Student: The target is a cyclic nucleotide-binding domain-containing protein from unclassified Armatimonadota: MGLLENLRHSYLVEGLTNDEIAAVASVADEMSFAADEDIIREGELATEIYVLLEGKVRVTTSTGEIIARLGPGAVFGELALFQHDDRTATVTADTAAVLARASASSLNALIDSNPGAGVKVLRNLGKTLCQRLRSSNVQLEAVLASL

The starting design is a 94-residue minibinder: SEAEKLKRKIDNFLSKLDSQQNYYLRKIEKSKFSDKLKKKLKDILNNVFDDVRALLKIGKFLAGFPINGKEYNDDVAEFNDIMSKYDAIIAKGQ

This is the structural model for those sequences.
Amino acid sequence: MGLLENLRHSYLVEGLTNDEIAAVASVADEMSFAADEDIIREGELATEIYVLLEGKVRVTTSTGEIIARLGPGAVFGELALFQHDDRTATVTADTAAVLARASASSLNALIDSNPGAGVKVLRNLGKTLCQRLRSSNVQLEAVLASL
Amino acid sequence: SEAEKLKRKIDNFLSKLDSQQNYYLRKIEKSKFSDKLKKKLKDILNNVFDDVRALLKIGKFLAGFPINGKEYNDDVAEFNDIMSKYDAIIAKGQ
Repeated sequence: MGLLENLRHSYLVEGLTNDEIAAVASVADEMSFAADEDIIREGELATEIYVLLEGKVRVTTSTGEIIARLGPGAVFGELALFQHDDRTATVTADTAAVLARASASSLNALIDSNPGAGVKVLRNLGKTLCQRLRSSNVQLEAVLASL
Repeated sequence: SEAEKLKRKIDNFLSKLDSQQNYYLRKIEKSKFSDKLKKKLKDILNNVFDDVRALLKIGKFLAGFPINGKEYNDDVAEFNDIMSKYDAIIAKGQ
């Protein structure tokens, strides 16, 4: 099963043409992780974006609280596209996992050189962030009420 | 234009985020909570502000490429709804 075929089902490339998806695949490589292996560690510089192709991953805070579990097609690490801050959470393989990995710089360059694909990719990321922020606003309100 | 109005609204939000975030980080640090709980609360706060920054940057970029119609209107409505709720939460805590 090839990287191009696996990427086709991700939220990142929803609505892109086959040629546009191939362009995204051209700046990515495939990575494999064993169960319980960390993919992203809190505190690391955010430079890479991942698409989960096979398996499951979990997202945990610095206190070990699991805040999300993700399956094939999910995108994570995407904030690297917008800022150069340290990672704020750890992402760990729940099962043996296969991922597509792209550097933020390579994906930004692709977005700049192919604006048609770039707009679609950014709109797909925006929809994911909107969904995440609905849940995050509830958490934020609870934090601020405790102060 | 509508695009320029949206970009200015987004810039206004962006200009306030660092001070808003730092204000609440200081309140958490000065609290009587345990160090573990302070860390957890700071992680939540930082993650939310990171997501808000990312959404604002995406929105600003996309404002330059408006797609007229229902899809665009739905996206703008969703963005405005989320940001108004964020703004209300921040104002309540100050």

How does it sit?

Tutor: Its second helix lies along the target's helical surface from Val119 to Val143, flanked by its first and third helices. All structures and binding changes here are computed predictions, not observations.

Student: The first candidate puts phenylalanine in place of Leu62, which touches target Val119, Leu122 and Arg123, and leucine in place of Glu78, which meets target Cys130 and salt-bridges Arg134. Would you expect a looser hold?

Tutor: No, the predicted hold is about unchanged. Phe62 keeps the same partners and Leu78 loses steady contact, so that bridge may be dispensable. The starting design remains the current lead.

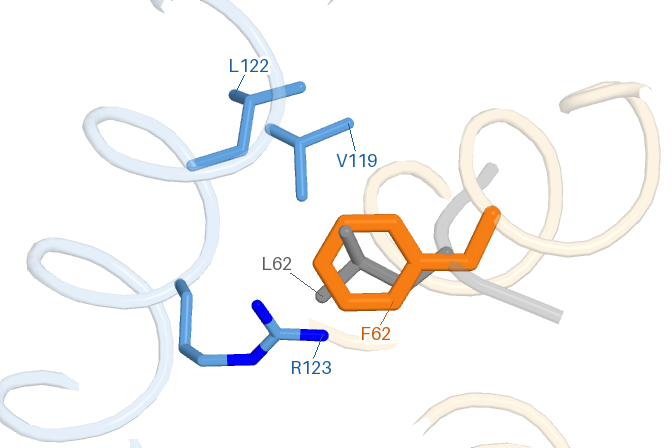
Phenylalanine (orange) in place of Leu62 (gray), beside target Val119, Leu122 and Arg123 (blue). Dashes in these pictures mark polar contacts in a single prediction; a bond that most other predictions lack is treated as absent in the text.

Student: Take glutamate in place of Asp50, methionine in place of Asp51, aspartate in place of Glu71 and valine in place of Ile82. Their target partners include Leu79, Arg132, Arg123 and Cys130, respectively. Worth synthesizing for tighter binding?

Tutor: Probably not; predicted binding is similar. Glu50 hydrogen-bonds to target Thr88, while salt bridges to Arg132 and Arg123 disappear. Gains and losses may cancel.

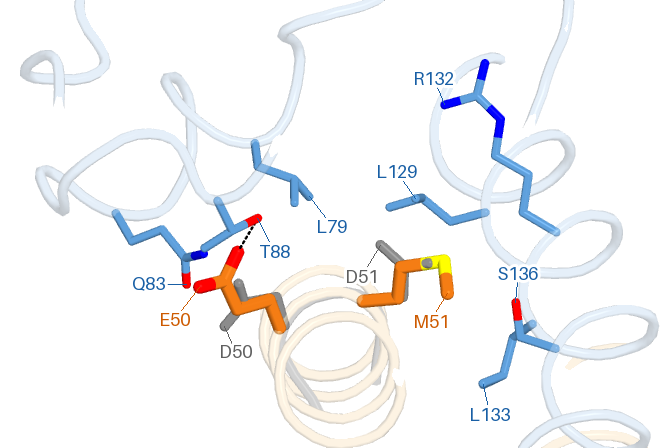
Methionine in place of Asp51 and glutamate in place of Asp50, near target Thr88 and Arg132.

Student: Binder Lys40 salt-bridges target Glu65, and binder Asn47 hydrogen-bonds to target Thr88. Would asparagine in place of Lys40 and aspartate in place of Asn47 beat the current lead?

Tutor: Probably not; they're predicted to be even. Asn40 hydrogen-bonds to target Thr61, Thr63 and Glu65, perhaps offsetting the lost bridge, while Asp47 only grazes Thr88.

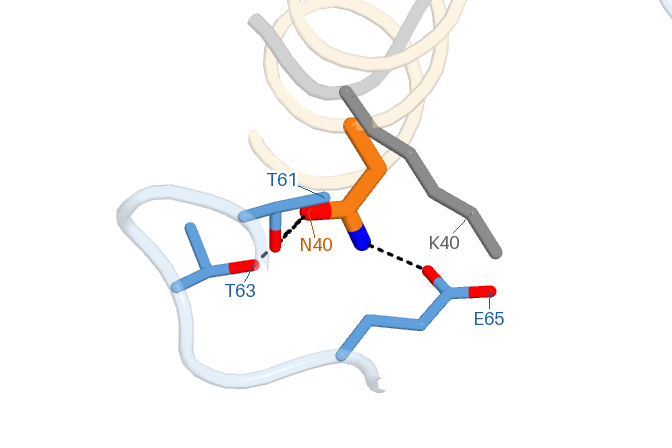
Asparagine in place of Lys40, beside target Thr61, Thr63 and Glu65.

Student: Would phenylalanine in place of Lys40 and histidine in place of Lys92 loosen the hold? Those lysines pair with target Glu65 and Glu141.

Tutor: No, the modelled hold is comparable. Phe40 rests against target Thr61 and Glu65, and His92 has no lasting partner. Neither bridge seems essential.

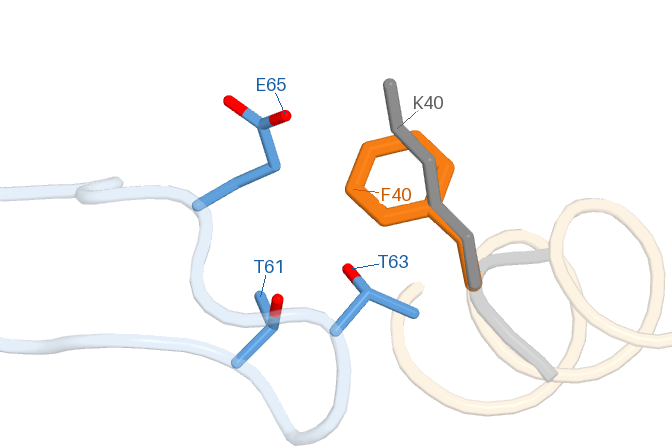
Phenylalanine in place of Lys40, beside target Thr61 and Glu65.

Student: Is it worth making glutamate in place of Lys40, next to target Glu65, with lysine in place of Arg53, which has no steady target contact?

Tutor: Probably not; computed binding hardly moves. Lys53 stays unengaged and Glu40 sits near a like charge, suggesting a tolerant position.

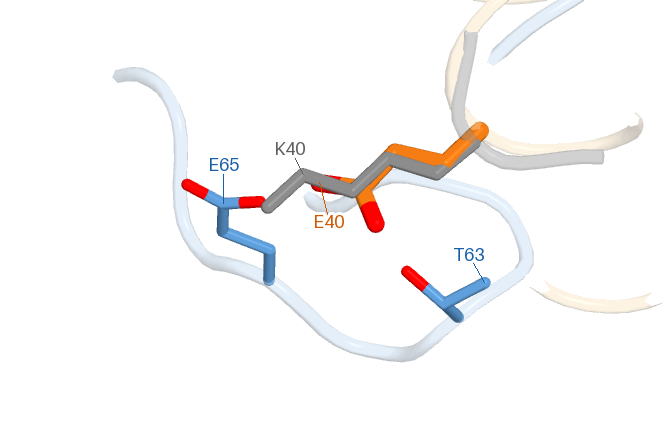
Glutamate in place of Lys40, near target Thr63 and Glu65.

Student: Suppose we built aspartate in place of Asn47 and serine in place of Asp50, which touch target Thr88 and Leu79. Would that beat the current lead?

Tutor: Most likely, yes; predicted binding improves, and both swaps carry forward. Asp47 keeps the Thr88 hydrogen bond, and Ser50's backbone bonds to target Gln83. Asp47 brought no gain in its earlier pairing, so Ser50 or the combination may matter.

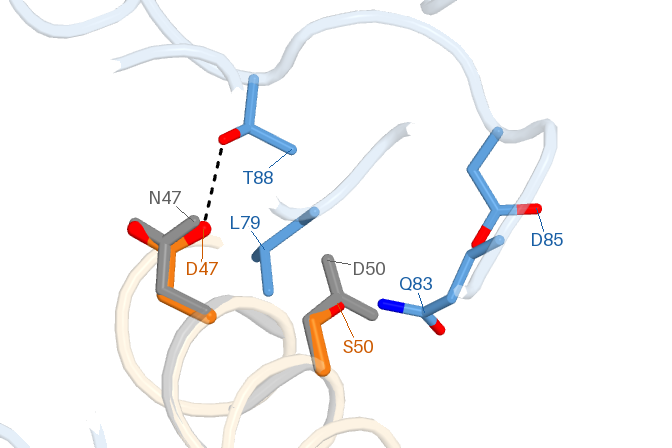
Serine in place of Asp50 and aspartate in place of Asn47, near target Gln83 and Thr88.

Student: Binder Phe33 touches target Ser146, and binder Ile58 nestles among target Phe82, Leu122, Leu125 and Gly126. Would histidine in place of Phe33 and alanine in place of Ile58 loosen the hold?

Tutor: Yes, it's predicted to loosen. His33 bonds to Ser146's backbone, but Ala58 reaches only Phe82. Lost hydrophobic packing is the likely cause, though neither swap is isolated.

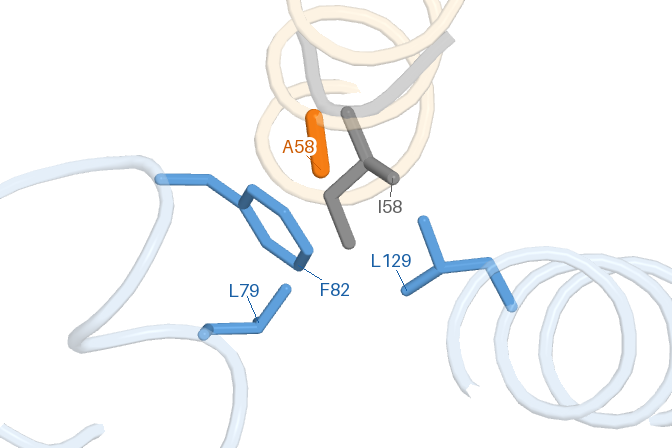
Alanine in place of Ile58 near target Phe82, with the old binder laid onto the new pose.

Student: What about arginine in place of Lys27, against target Leu147, and glutamate in place of Asp51, which salt-bridges target Arg132? Worth synthesizing?

Tutor: Probably not; expected binding is much the same. Arg27 still touches Leu147, and Glu51 trades the bridge for a hydrogen bond to target Ser136, plausibly an even exchange.

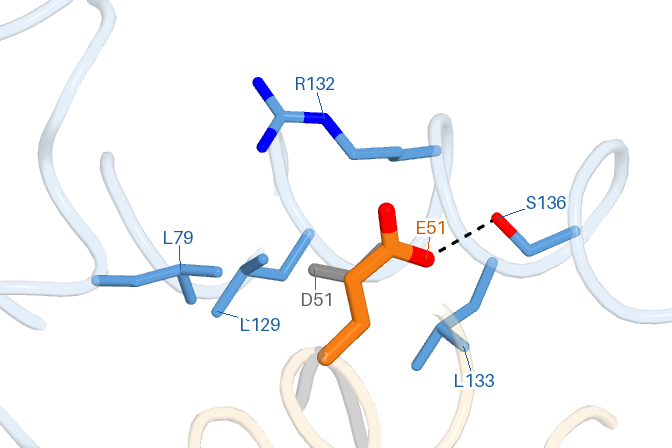
Glutamate in place of Asp51, near target Arg132 and Ser136.

Student: Consider arginine in place of Lys27 and leucine in place of Ile28, both against target Leu147. Add tyrosine in place of Phe61, against target Ile111 and Leu122, and glutamine in place of Phe65, against target Val119. Would that beat the current lead?

Tutor: Most likely, yes; it's predicted to bind better, and all four swaps stay. Tyr61 adds packing with Val119 and hydrogen-bonds to Ile111's backbone, as Arg27 does to Leu147's. Adding bonds while preserving packing may help, but no single swap earns the credit.

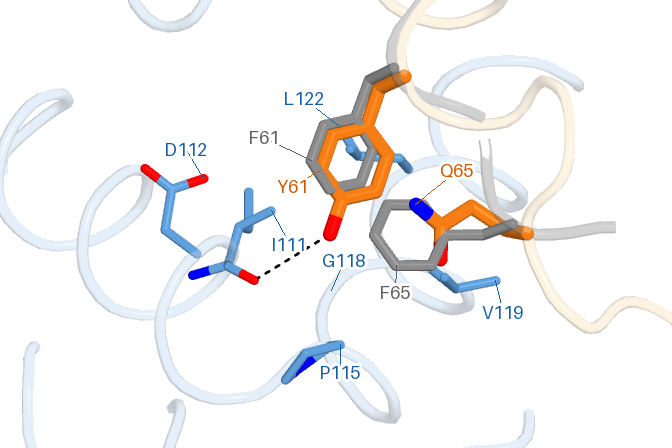
Tyrosine in place of Phe61 and glutamine in place of Phe65, near target Ile111, Val119 and Leu122.

Student: Would glycine in place of Tyr61 and isoleucine in place of Leu62 loosen the hold? Together those residues cover target Ile111, Val119, Leu122 and Arg123.

Tutor: Yes, the predicted hold is far weaker. Gly61 merely brushes Leu122, and Ile62 loses Val119. Removing the ring probably uncovers this patch, and glycine may also destabilize the helix.

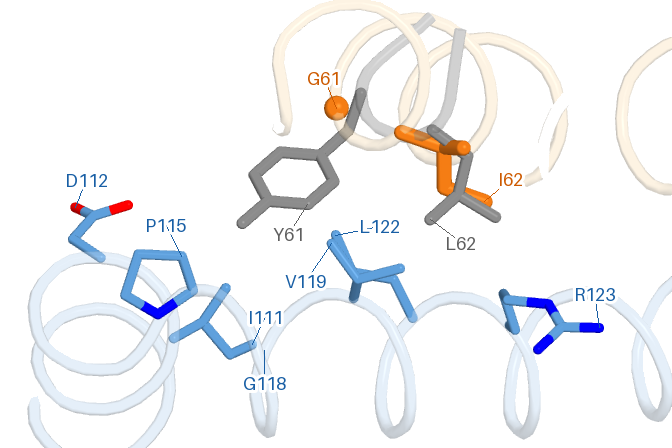
Glycine in place of Tyr61 and isoleucine in place of Leu62, near target Val119 and Leu122.

Student: Binder Val48 touches target Ser136 and Leu140; binder Leu55 touches target Cys130 and Leu133. Is isoleucine in place of Val48 with methionine in place of Leu55 worth making?

Tutor: Probably not; modelled binding stays level. Both keep their partners, as might be expected of similar hydrophobic side chains.

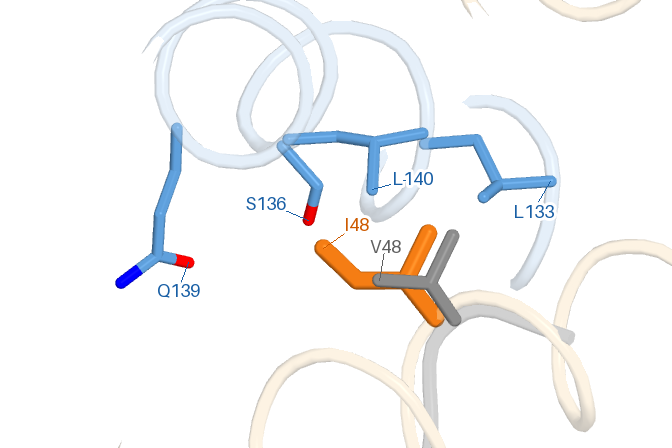
Isoleucine in place of Val48, beside target Ser136 and Leu140.

Student: Next come methionine in place of Leu41, threonine in place of Val52, isoleucine in place of Asp75 and aspartate in place of Glu78. On the target, the originals respectively touch Val143, graze Leu133, and salt-bridge Arg123 and Arg134. Would this candidate come out ahead?

Tutor: Probably not; the prediction is a tie. The pose shifts, Met41 adds target Leu140, and positions 75 and 78 disengage. New packing may compensate for the bridges.

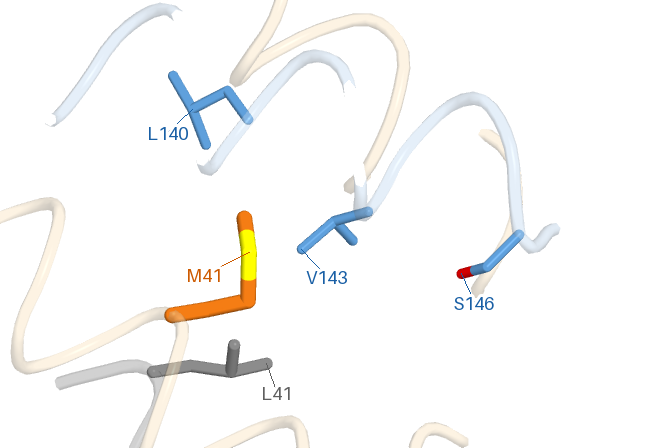
Methionine in place of Leu41, near target Leu140 and Val143.

Student: Would glutamate in place of Leu41, against target Val143, and glutamine in place of Glu71, paired with target Arg123, weaken the hold?

Tutor: No, it's computed to be about unchanged. Glu41 still touches Val143, while Gln71 scarcely reaches Arg123, again suggesting that bridge contributes little.

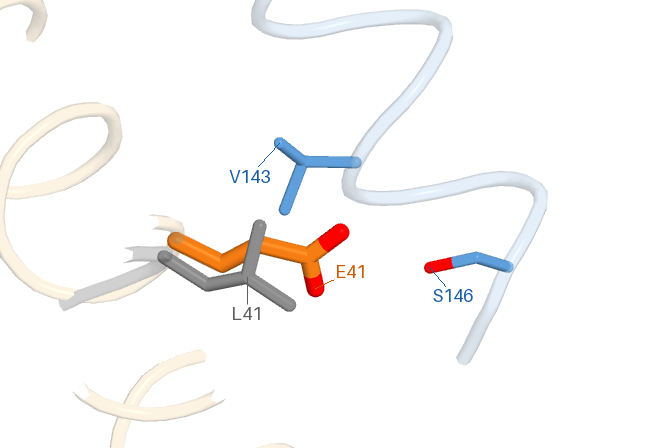
Glutamate in place of Leu41, near target Val143 and Ser146.

Student: Binder Asp51 touches target Leu129 and Leu133 and salt-bridges Arg132; binder Tyr86 touches target Leu140. Is valine in place of Asp51 with phenylalanine in place of Tyr86 worth synthesizing?

Tutor: Yes, likely worth it: predicted binding tightens, making this the current lead. Both keep their packing partners, the bridge goes, and the pose shifts. Less polar side chains probably suit these leucines, although the swaps' effects can't be separated.

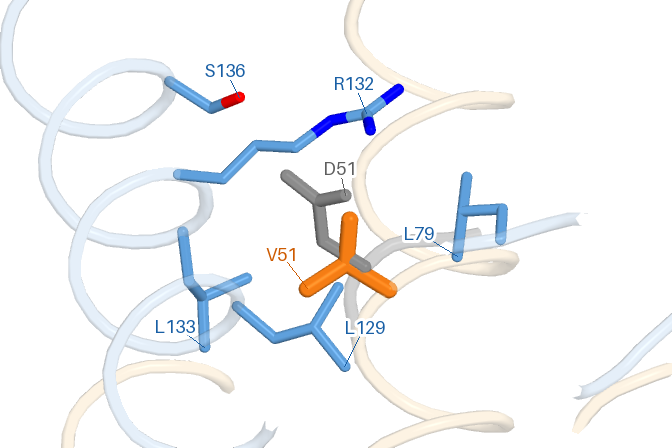
Valine in place of Asp51, beside target Leu129, Arg132 and Leu133.

Student: Try glutamine in place of Lys39, valine in place of Ser50, leucine in place of Gln65 and glutamate in place of Asp81. Their respective target partners are Ser62 and Thr63; Leu79 and Gln83; Val119; and Asn137. If built, would it beat the current lead?

Tutor: Probably not; it's predicted to fall far short. Gln39 keeps only Thr63, Leu65 keeps Val119, Val50 touches target Leu79 and Thr88, and Glu81 pairs with target Arg134. Losing the hydrogen bonds from positions 50 and 81 may contribute.

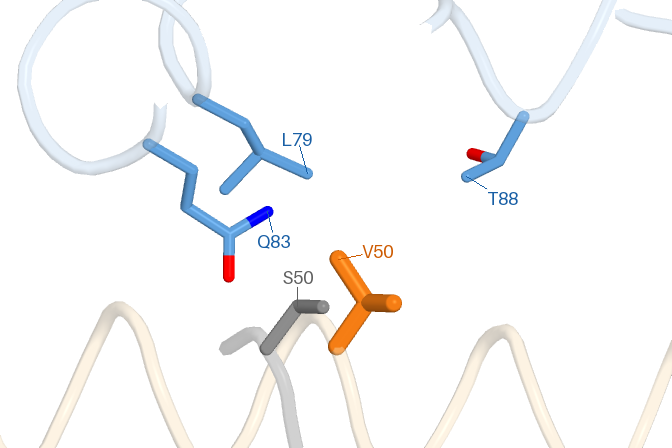
Valine in place of Ser50, near target Leu79, Gln83 and Thr88.

Student: Would threonine in place of Ser50, which bonds to target Gln83, and lysine in place of Phe86, against target Leu140, loosen the hold?

Tutor: Yes, the predicted loss is large. Thr50 touches target Leu79 without that bond, and Lys86 finds no steady partner. Either loss could matter, and lysine may also disturb the binder's own packing.

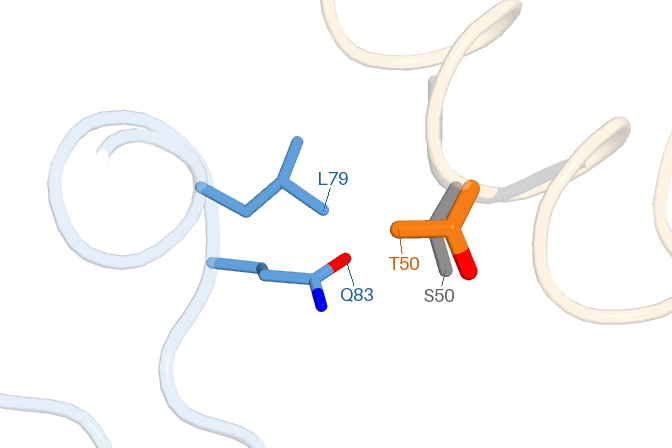
Threonine in place of Ser50, beside target Leu79 and Gln83.

Student: Binder Ala54 touches target Phe82; binder Glu78 meets target Leu133, Arg134 and Asn137. Is aspartate in place of Ala54 with arginine in place of Glu78 worth making?

Tutor: No, it's expected to bind far worse. Asp54 presses a charge against the target's hydrophobic Leu79 and Phe82, while Arg78 touches target Cys130 and approaches the positive Arg123. Charge burial and repulsion are both plausible causes.

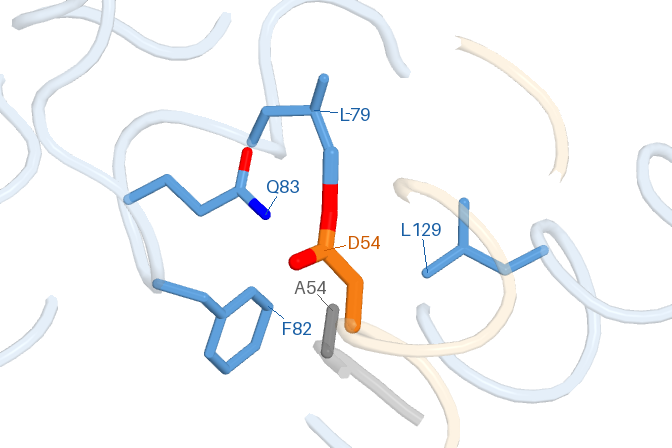
Aspartate in place of Ala54, near target Leu79 and Phe82.

Student: Would serine in place of Lys40, paired with target Glu65, and isoleucine in place of Val51, against target Leu129, Arg132 and Leu133, beat the current lead?

Tutor: Probably not; they're modelled as even. Ser40 only skims the target and Ile51 keeps the same partners, so the extra bulk apparently adds little.

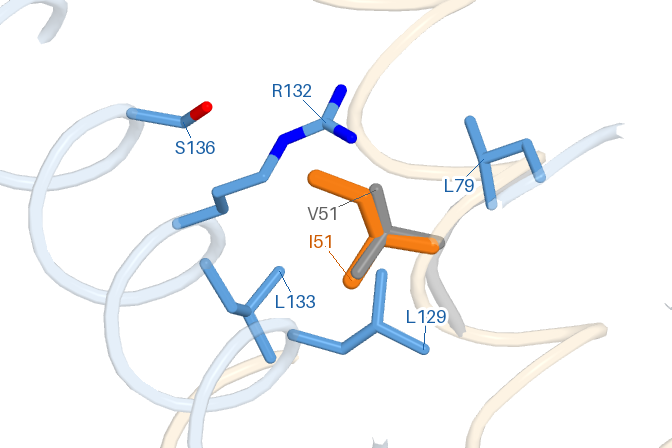
Isoleucine in place of Val51, beside target Leu129, Arg132 and Leu133.

Student: Which design is best overall?

Tutor: This one, predicted to bind far better than the start: SEAEKLKRKIDNFLSKLDSQQNYYLRRLEKSKFSDKLKKKLKDILNDVFSVVRALLKIGKYLAGQPINGKEYNDDVAEFNDIMSKFDAIIAKGQ

It carries Arg27, Leu28, Asp47, Ser50, Val51, Tyr61, Gln65 and Phe86. In its confidently modelled interface, Asp47 supplies the salt bridge to target Arg132.

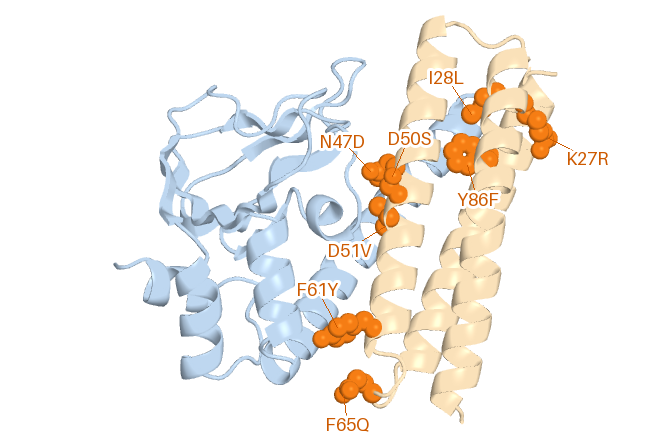
The final complex, target pale blue and binder pale orange, with side chains changed from the start as orange spheres.

Student: So what does this target want from a binder?

Tutor: The predictions favor a hydrophobic stripe: valine or isoleucine at binder position 51 against target Leu129 and Leu133, a bulky aliphatic at 58 against target Phe82 and Leu122, and aromatics at 61 and 86 against target Val119 and Leu140, respectively. Alongside, they favor serine at 50, bonding to target Gln83, and a small nonpolar residue at 54. Salt bridges from binder positions 40, 71 and 92 appear optional.

They disfavor candidates that strip down 58 or 61, put charge at 54 or 86, branch the side chain at 50, or make 78 positive. Each of those swaps comes with others, so the individual warnings remain inferences.